Q: Here are the two proteins.

Target, a putative YgiT-family zinc finger/helix-turn-helix protein from Agathobacter: MNIKEIRYTTGLSQRDFSNMFDIPISTLQKWEQGESSPTPYIIKLIANQLPIDNDNMLKIEDNNGKVYYYNREAGYLIDSIGTKIQIGEDLNGVKEKNLSLYVADLFESYYEIVDKFNRDCRLDKTEDIIWS

Starting binder, a 71-residue minibinder: DERRRDRKLIIDIFDEVFKKGKELKKKGASKEEIEEVLKEQTEKYSKLFKNKSYRELADIFFQIIVKYFKQ

Backbone model:
């Protein structure tokens, strides 16, 4: 995993992540943009201080080339932009093809609900303005 | 199957919870009263999900709706 993927697994903003590890925020931003790279051993040291296990993260790719990670021990899924979904069931016995379909369906449901929530909030606020 | 059912269910129940929050606000309920009603309703709805992953997903969004009407 690269530094951006590691930060996304924590759910921390760039600011909070930089403060936690005493990394200048400009340095972290350059690393994530690809303008510079941390040494591989720095990535290992950071990952070892987090409750993540890079060796237990299963990479899952769907038919559209979208990438997810599954932490088999902690029981969560995470996408490439840091969306984390806790799963209540063990997926370790699921065949790879069925696993990618299940994971894609779960994230599509998440994105659909997020879009719906944002729309519903905008409409509710618009109604408040009209009646104010 | 249970997964397909729960996938469709989460959208419908989200709508019911959000609609209830709007109705209470329009009737002049306090933010504390809205929070209490919505928390009770979402606890009942969470039990309807048979797929544990969709239940976890629903619980996250229920908390988000409650926070929206609390602020």
């Amino acid at each position: 995993m690269n530094i951006k993927e590691i930060r996304y697994t924590t759910g921390l903003s760039q600011r909070d992540f930089s403060n936690m590890f005493d990394i200048p925020i400009s340095t972290l931003q350059k690393w994530e943009q690809g303008e510079s790279s941390p040494t591989p051993y720095i990535i290992k040291l950071i990952a070892n201080q987090l409750p993540i296990d890079n060796d237990n993260m299963l990479k899952i790719e769907d038919n559209n080339g979208k990438v997810y990670y599954y932490n088999r021990e902690a029981g969560y899924l995470i996408d490439s932009i840091g969306t984390k979904i806790q799963i209540g069931e063990d997926l370790n016995g699921v065949k790879e093809k069925n696993l990618s379909l299940y994971v894609a369906d779960l994230f599509e449901s998440y994105y659909e609900i997020v879009d719906k929530f944002n729309r519903d909030c905008r409409l509710d606020k618009t109604e408040d303005i009209i009646w104010s | 199957d249970e997964r397909r059912r729960d996938r469709k269910l989460i959208i419908d129940i989200f709508d019911e919870v959000f609609k209830k929050g709007k109705e209470l606000k329009k009737k002049g309920a306090s933010k504390e009263e809205i929070e209490e009603v919505l928390k009770e309703q979402t606890e009942k709805y969470s039990k309807l999900f048979k797929n544990k992953s969709y239940r976890e997903l629903a619980d996250i969004f229920f908390q988000i709706i409650v926070k929206y009407f609390k602020q």

How do they sit together?

A: The binder's first and third helices lie along a target helix running from Tyr102 toward Asp128. Binder Phe14, Phe18, Leu57, Phe61 and Tyr68 cover its nonpolar side, while arginines and lysines meet its acids. The start of the third helix reaches target Gln86 to Gly88. Residues numbered above 71 are always the target's. All structures and outcomes here are computed, not measured, and real binding may differ.

Q: What happens in the first round, with Phe14 to Tyr, Phe18 to Glu and Leu57 to Phe?

A: The variant is predicted to bind much more weakly, with no reliable placement on the target. Glu18 would bring negative charge near Asp120 and Asp124, a plausible problem, but the swaps cannot be separated.

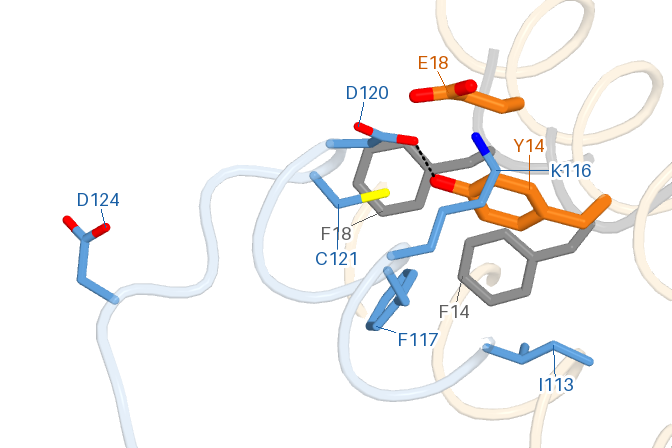
Phe14 to Tyr and Phe18 to Glu near target Phe117, Asp120 and Asp124, with old side chains gray, new ones orange and target residues blue. Dashes in these pictures mark polar contacts in a single prediction; the description keeps to bonds found in a majority of the models.

Q: And Leu57 to Ile with Ile64 to Leu?

A: This is a better predicted binder and becomes the working design. Position 57 trades contact with Tyr110 for Ile85 and Leu106, while 64 stays against Phe117. Binder Tyr68 gains a hydrogen bond to the Cys121 backbone. Reshaping these nonpolar side chains may improve the fit.

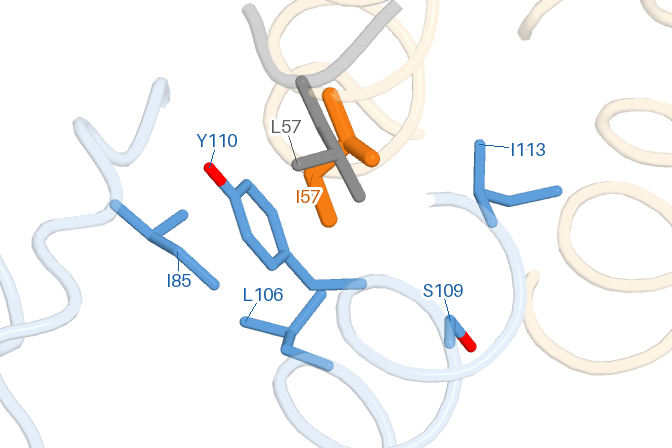
Leu57 to Ile beside target Ile85, Leu106 and Tyr110.

Q: Phe14 to Tyr with Lys22 to Arg?

A: Predicted binding is about unchanged, so neither is kept. Tyr14 retains the ring's contacts and hydrogen-bonds to Asp120, and Arg22 pairs with Asp124 as well as Glu127. Binder Ile11 loses touch with Ile113 and Lys116, perhaps offsetting those gains.

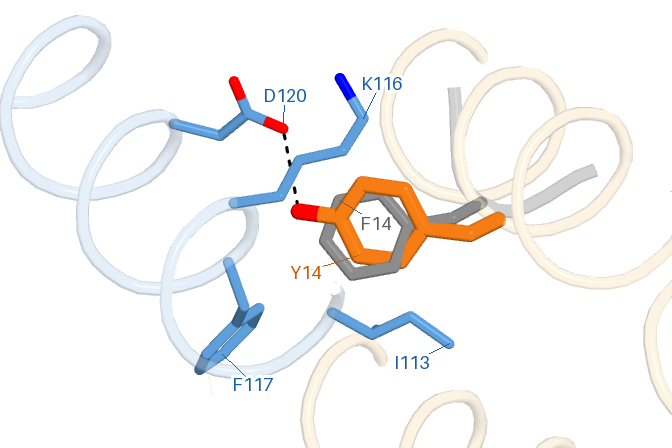
Phe14 to Tyr beside target Ile113, Lys116, Phe117 and Asp120.

Q: What about Phe18 to Arg and Lys52 to Arg?

A: They make a far poorer predicted binder. Arg18 forms a salt bridge with Asp124 but gives up Cys121, and binder Lys25 loses its own bridge to Asp124. Arg52 touches Gly88 as the lysine does. The new charge may merely displace an existing partner.

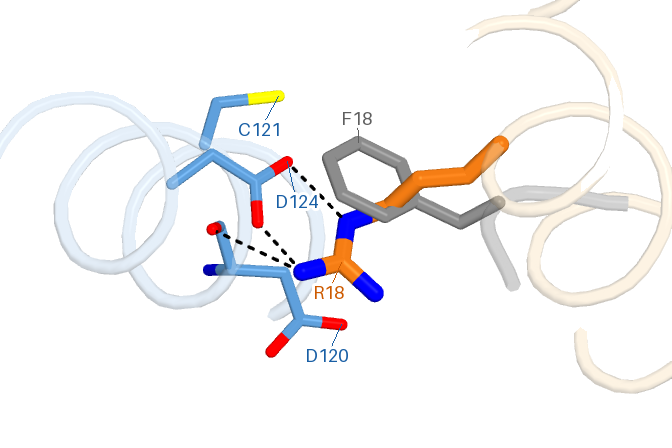
Phe18 to Arg beside target Asp120, Cys121 and Asp124.

Q: Phe14 to Tyr, Asn51 to Leu and Phe61 to Ile?

A: This version is predicted to bind more tightly, and all three enter the working design. Tyr14 adds a hydrogen bond to Asp120. Leu51, in a binder loop, rests against Asp90 instead of bonding to Tyr102, and neighboring Lys52 gains Gln86 and Ile87. Ile61 keeps Ile113 and Val114 but leaves Tyr110. No single swap can take the credit.

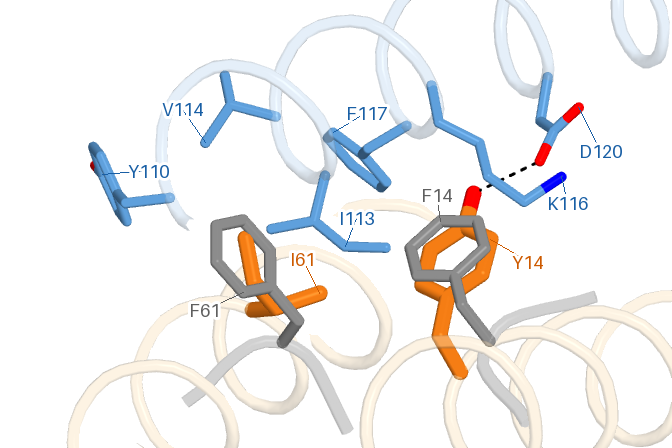
Phe14 to Tyr and Phe61 to Ile along the target helix from Tyr110 to Asp120.

Q: Leu51 to Ser and Ile60 to Leu?

A: The pair is predicted to bind more weakly. Ser51 makes no lasting contact where leucine meets Asp90, and the backbone of binder Lys52 loses its hydrogen bond to that aspartate. Position 60 touches Tyr110 either way, so a loosened loop is the likelier cause.

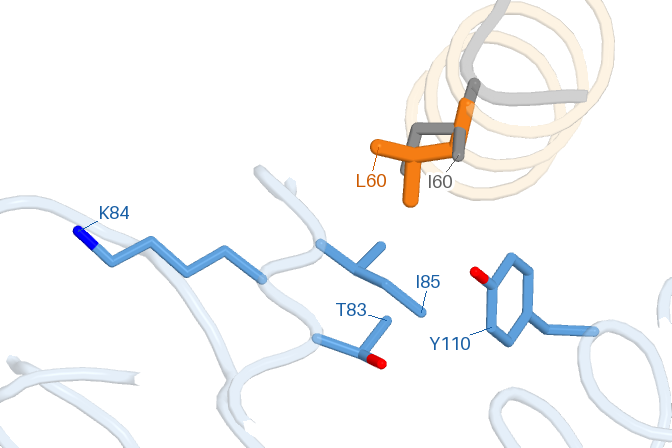
Ile60 to Leu near target Ile85 and Tyr110.

Q: Lys52 to Tyr alone?

A: That gives a poorer predicted binder. Tyrosine still lies along Gln86, Ile87 and Gly88, but the hydrogen bonds from binder positions 52 and 53 to Asp90 disappear. The ring may nudge this segment out of alignment.

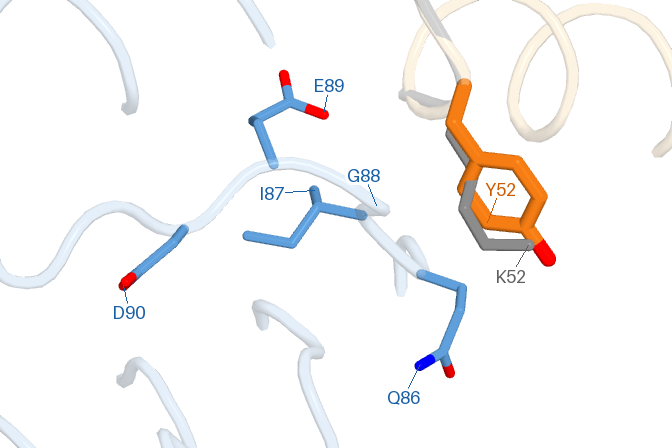
Lys52 to Tyr beside target Gln86 through Asp90.

Q: Glu56 to Ser?

A: The result is a better predicted binder, and Ser56 joins the working design. Glutamate only leans on Gln86, whereas serine also touches Ile85 and hydrogen-bonds to the Gln86 backbone. A short polar side chain seems well suited to approaching this target strand.

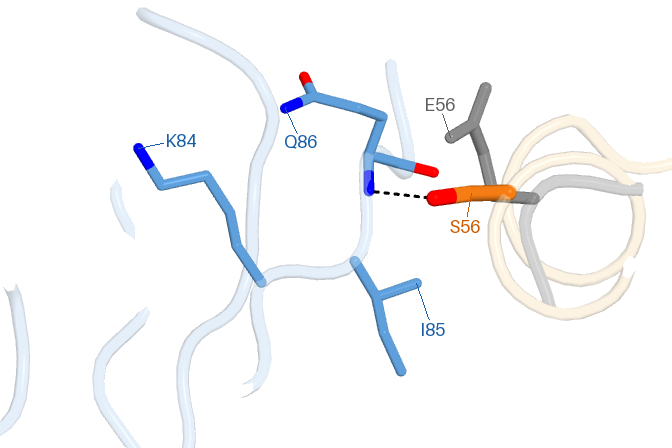
Glu56 to Ser beside target Lys84, Ile85 and Gln86.

Q: Ile57 to Val?

A: Predicted binding holds about level, and isoleucine stays. Valine, one carbon smaller, reaches the same Ile85, Leu106 and Tyr110. Binder Arg7 and Tyr54 lose their hydrogen bonds to Ser109, while Ser53 gains one to Tyr102. Either branched side chain appears adequate.

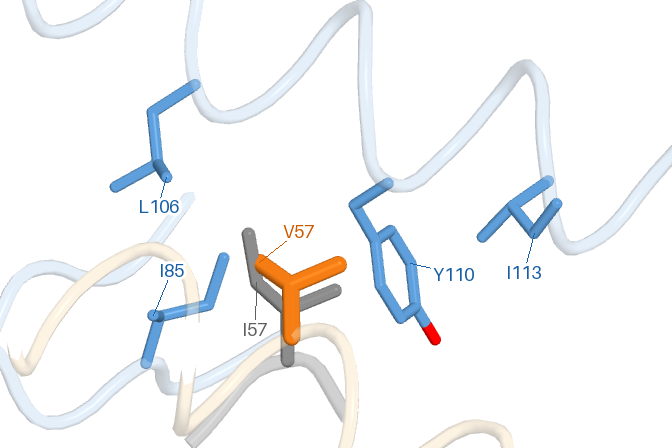
Ile57 to Val among target Ile85, Leu106, Tyr110 and Ile113.

Q: Tyr14 to Asp, Leu51 to Glu and Ile61 to Lys?

A: Together they are predicted to bind more weakly. Asp14 pairs with Lys116 but abandons Phe117 and sits near the like-charged Asp120. Glu51 similarly faces Glu89, and the binder's hydrogen bonds to Asp90 vanish. Lys61 bonds to the Ile113 backbone but leaves Tyr110 and Val114. Repulsion and lost nonpolar contact probably both contribute.

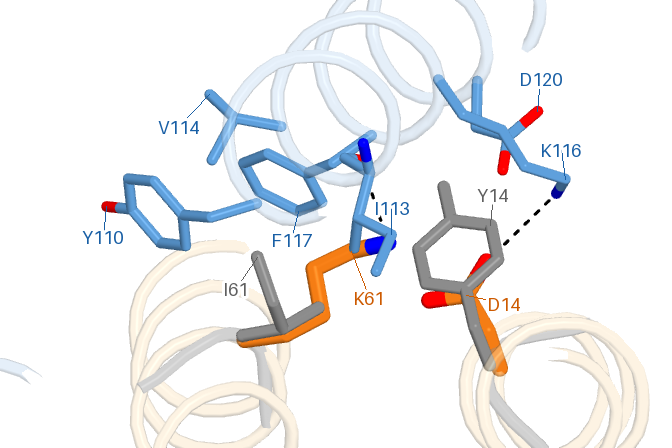
Tyr14 to Asp and Ile61 to Lys near target Ile113, Lys116, Phe117 and Asp120.

Q: Arg7 to Tyr, Ile57 to Tyr and Phe69 to Leu?

A: This is a much poorer predicted binder. Tyr7 hydrogen-bonds to Glu112 but cannot replace arginine's salt bridges to it and Asp105. Tyr57 bonds to the target helix backbone and leaves Ile85, perhaps being too bulky where isoleucine and valine fit. Position 69 goes from grazing Asp124 to no stable contact.

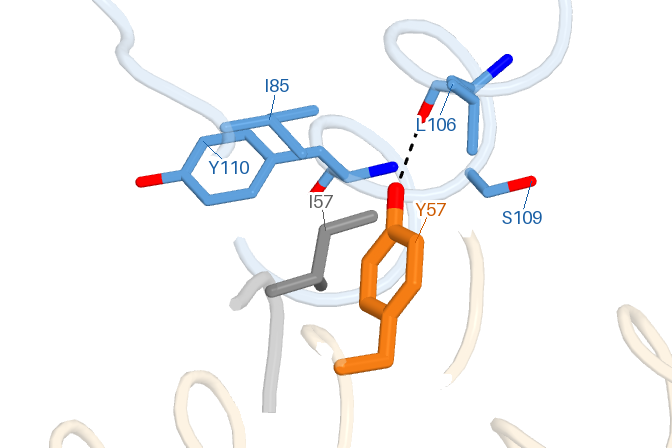
Ile57 to Tyr among target Ile85, Leu106, Ser109 and Tyr110.

Q: Arg3 to His, Arg7 to Tyr and Tyr68 to Asp?

A: The design is predicted to bind far more weakly, and its position is uncertain. The swaps remove Arg3 from Tyr102, Arg7 from its acidic partners, and the Tyr68 ring from Phe117, Cys121, Asp124 and Lys125. Asp68 might also repel Asp124.

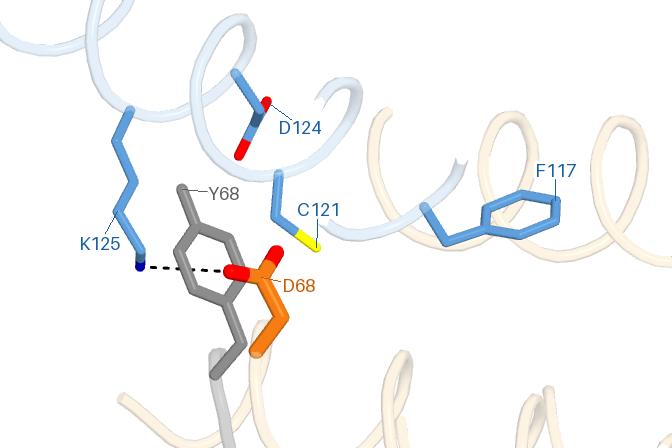
Tyr68 to Asp near target Phe117, Cys121, Asp124 and Lys125.

Q: Tyr14 to Lys, Leu51 to Gly and Tyr68 to Trp?

A: A poorer predicted binder results. Lys14 bridges to Asp120, but binder Asp15 loses its bridge to Lys116. Gly51 only brushes the target loop, and Lys52's bond to Asp90 goes. Trp68 keeps the hydrogen bond to Asp124 while losing Lys125 and the bond to Cys121. The cost may be shared.

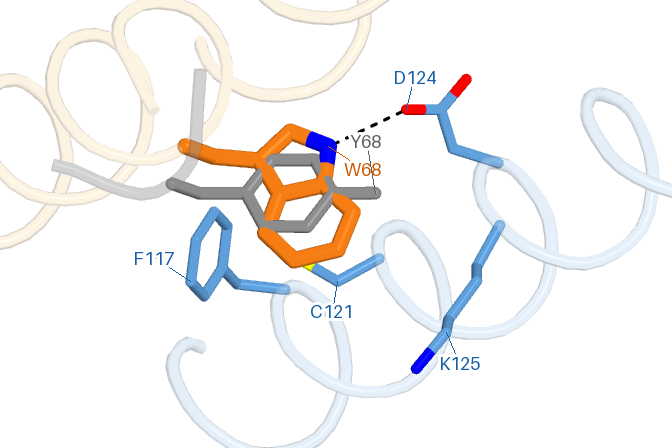
Tyr68 to Trp beside target Phe117, Cys121, Asp124 and Lys125.

Q: Phe18 to Met?

A: Predicted binding hardly moves, and phenylalanine remains. The ring touches Phe117, Asp120, Cys121 and Asp124, while methionine keeps only Phe117. That broad coverage apparently matters less than it looks.

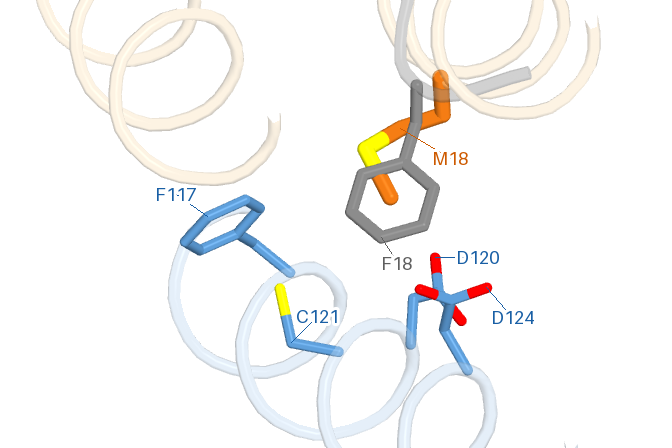
Phe18 to Met beside target Phe117, Asp120, Cys121 and Asp124.

Q: Ile65 to Ala?

A: It is predicted to bind much more weakly. Isoleucine sits against Phe117, which alanine no longer reaches. The binder shifts, and its Phe18 comes away from Asp120 and Cys121. Despite its small footprint, Ile65 probably helps seat the binder around the target's ring.

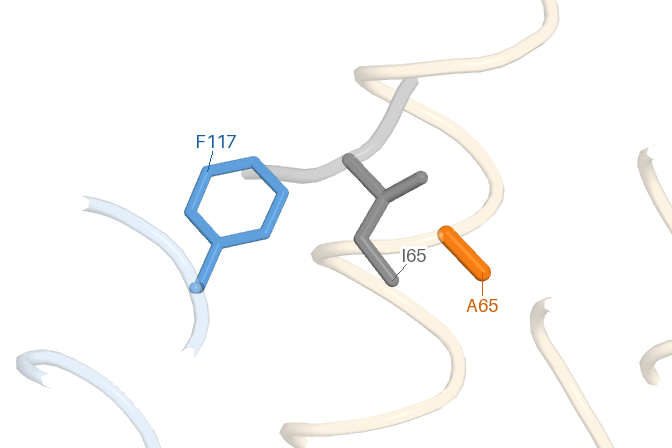
Ile65 to Ala beside target Phe117.

Q: Tyr14 to Leu, Ile61 to Arg and Tyr68 to Glu?

A: The combination is a far poorer predicted binder, with no dependable bound arrangement. Leu14 cannot supply tyrosine's hydrogen bond to Asp120, Arg61 would put charge against Ile113 and Val114, and Glu68 would face Asp124. Any of these could be responsible.

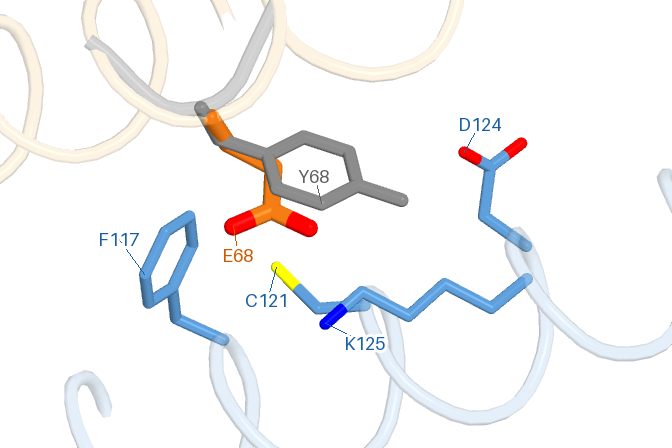
Tyr68 to Glu, laid onto the working design's pose, near target Phe117, Cys121 and Asp124.

Q: Phe18 to Gln?

A: Predicted binding stays much the same, so the swap is not adopted. Glutamine only skims Phe117 and Asp120, giving up the ring's close contacts. As with methionine, an uncharged replacement is tolerated. The much poorer predictions with charge here all involve other swaps too, so charge is only a suspect.

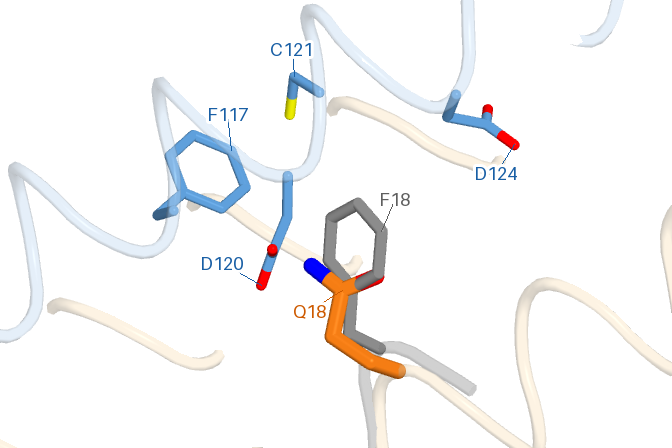
Phe18 to Gln near target Phe117, Asp120, Cys121 and Asp124.

Q: Lys52 to Tyr, Tyr54 to Val and Tyr68 to Trp?

A: These are predicted to bind more weakly. Tyr52 again lacks the backbone bond to Asp90. Val54 loses tyrosine's contact with Leu106 and hydrogen bond to Ser109, and Trp68 again gives up Lys125 and the bond to Cys121. Since Tyr52 is unfavorable alone, the other swaps' effects are unclear.

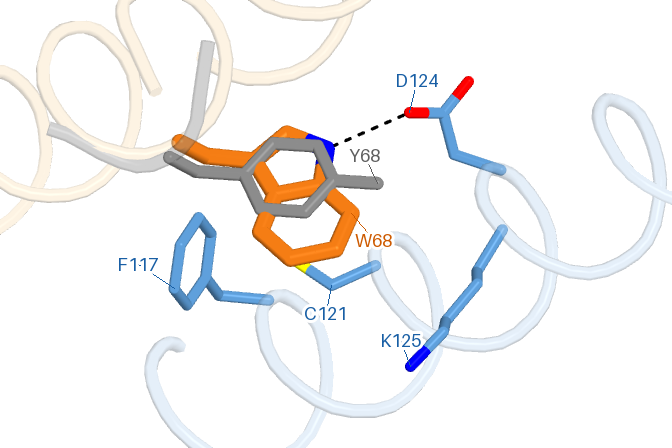
Tyr68 to Trp near target Phe117, Cys121, Asp124 and Lys125.

Q: Ile10 to Phe, Phe18 to Lys and Ser53 to Leu?

A: They yield a much poorer predicted binder, sitting in a shifted position. Phe10 adds Ser109 to its Ile113 contact. Lys18 bridges to Asp120 and Asp124 but leaves Phe117 and Cys121, while binder Lys22 and Lys25 lose bridges to Glu127 and Asp124. Leu53 gains Leu91 and Tyr102 but forfeits serine's hydrogen bonds to Asp90. The larger side chains at 10 and 53 may push the binder out of place.

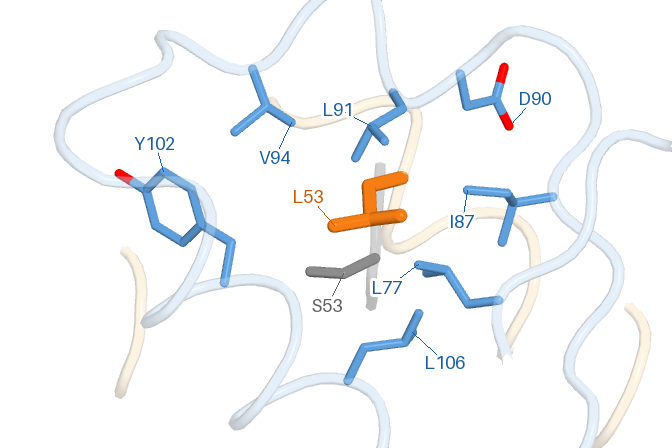
Ser53 to Leu near target Ile87, Asp90, Leu91 and Tyr102, with the old binder laid onto the new pose.

Q: Which design is best overall?

A: The working design from round eight, which carries Tyr14, Leu51, Ser56, Ile57, Ile61 and Leu64. It is predicted to bind much more tightly than the start, with a confidently modelled interface.

Final binder: DERRRDRKLIIDIYDEVFKKGKELKKKGASKEEIEEVLKEQTEKYSKLFKLKSYRSIADIIFQLIVKYFKQ

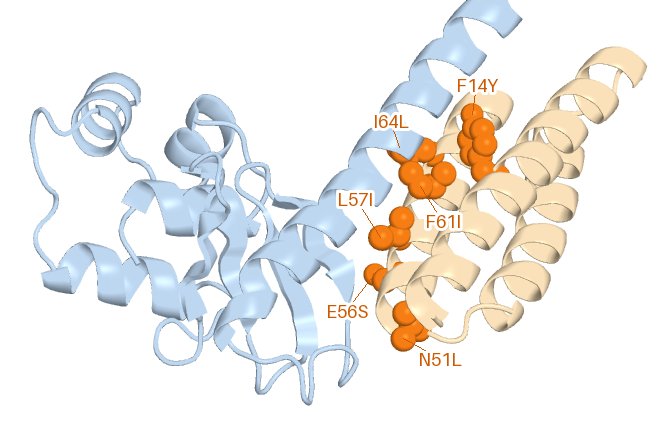
The final complex, with the target pale blue, the binder pale orange and side chains that differ from the start as orange spheres.

Q: What does this target want from a binder?

A: The predictions favor nonpolar side chains along the target's Leu106, Tyr110, Ile113, Val114 and Phe117: isoleucine or valine at binder position 57, isoleucine at 61, leucine at 64 and especially the bulk of Ile65. Tyrosines at 14 and 68 combine contact with Phe117 and hydrogen bonds to nearby aspartates, while 18 accepts phenylalanine, methionine or glutamine.

Around that core, the favored design has Ser56 bonding to the Gln86 backbone, Leu51, Lys52 and Ser53 holding Asp90, and Arg7, Lys22 and Lys25 meeting the target's acids.

The clearest things to avoid are alanine at 65 and tyrosine at 52. Combined swaps also caution against charge at 14, 18, 61 or 68, bulk at 53 or 57, and losing Arg7.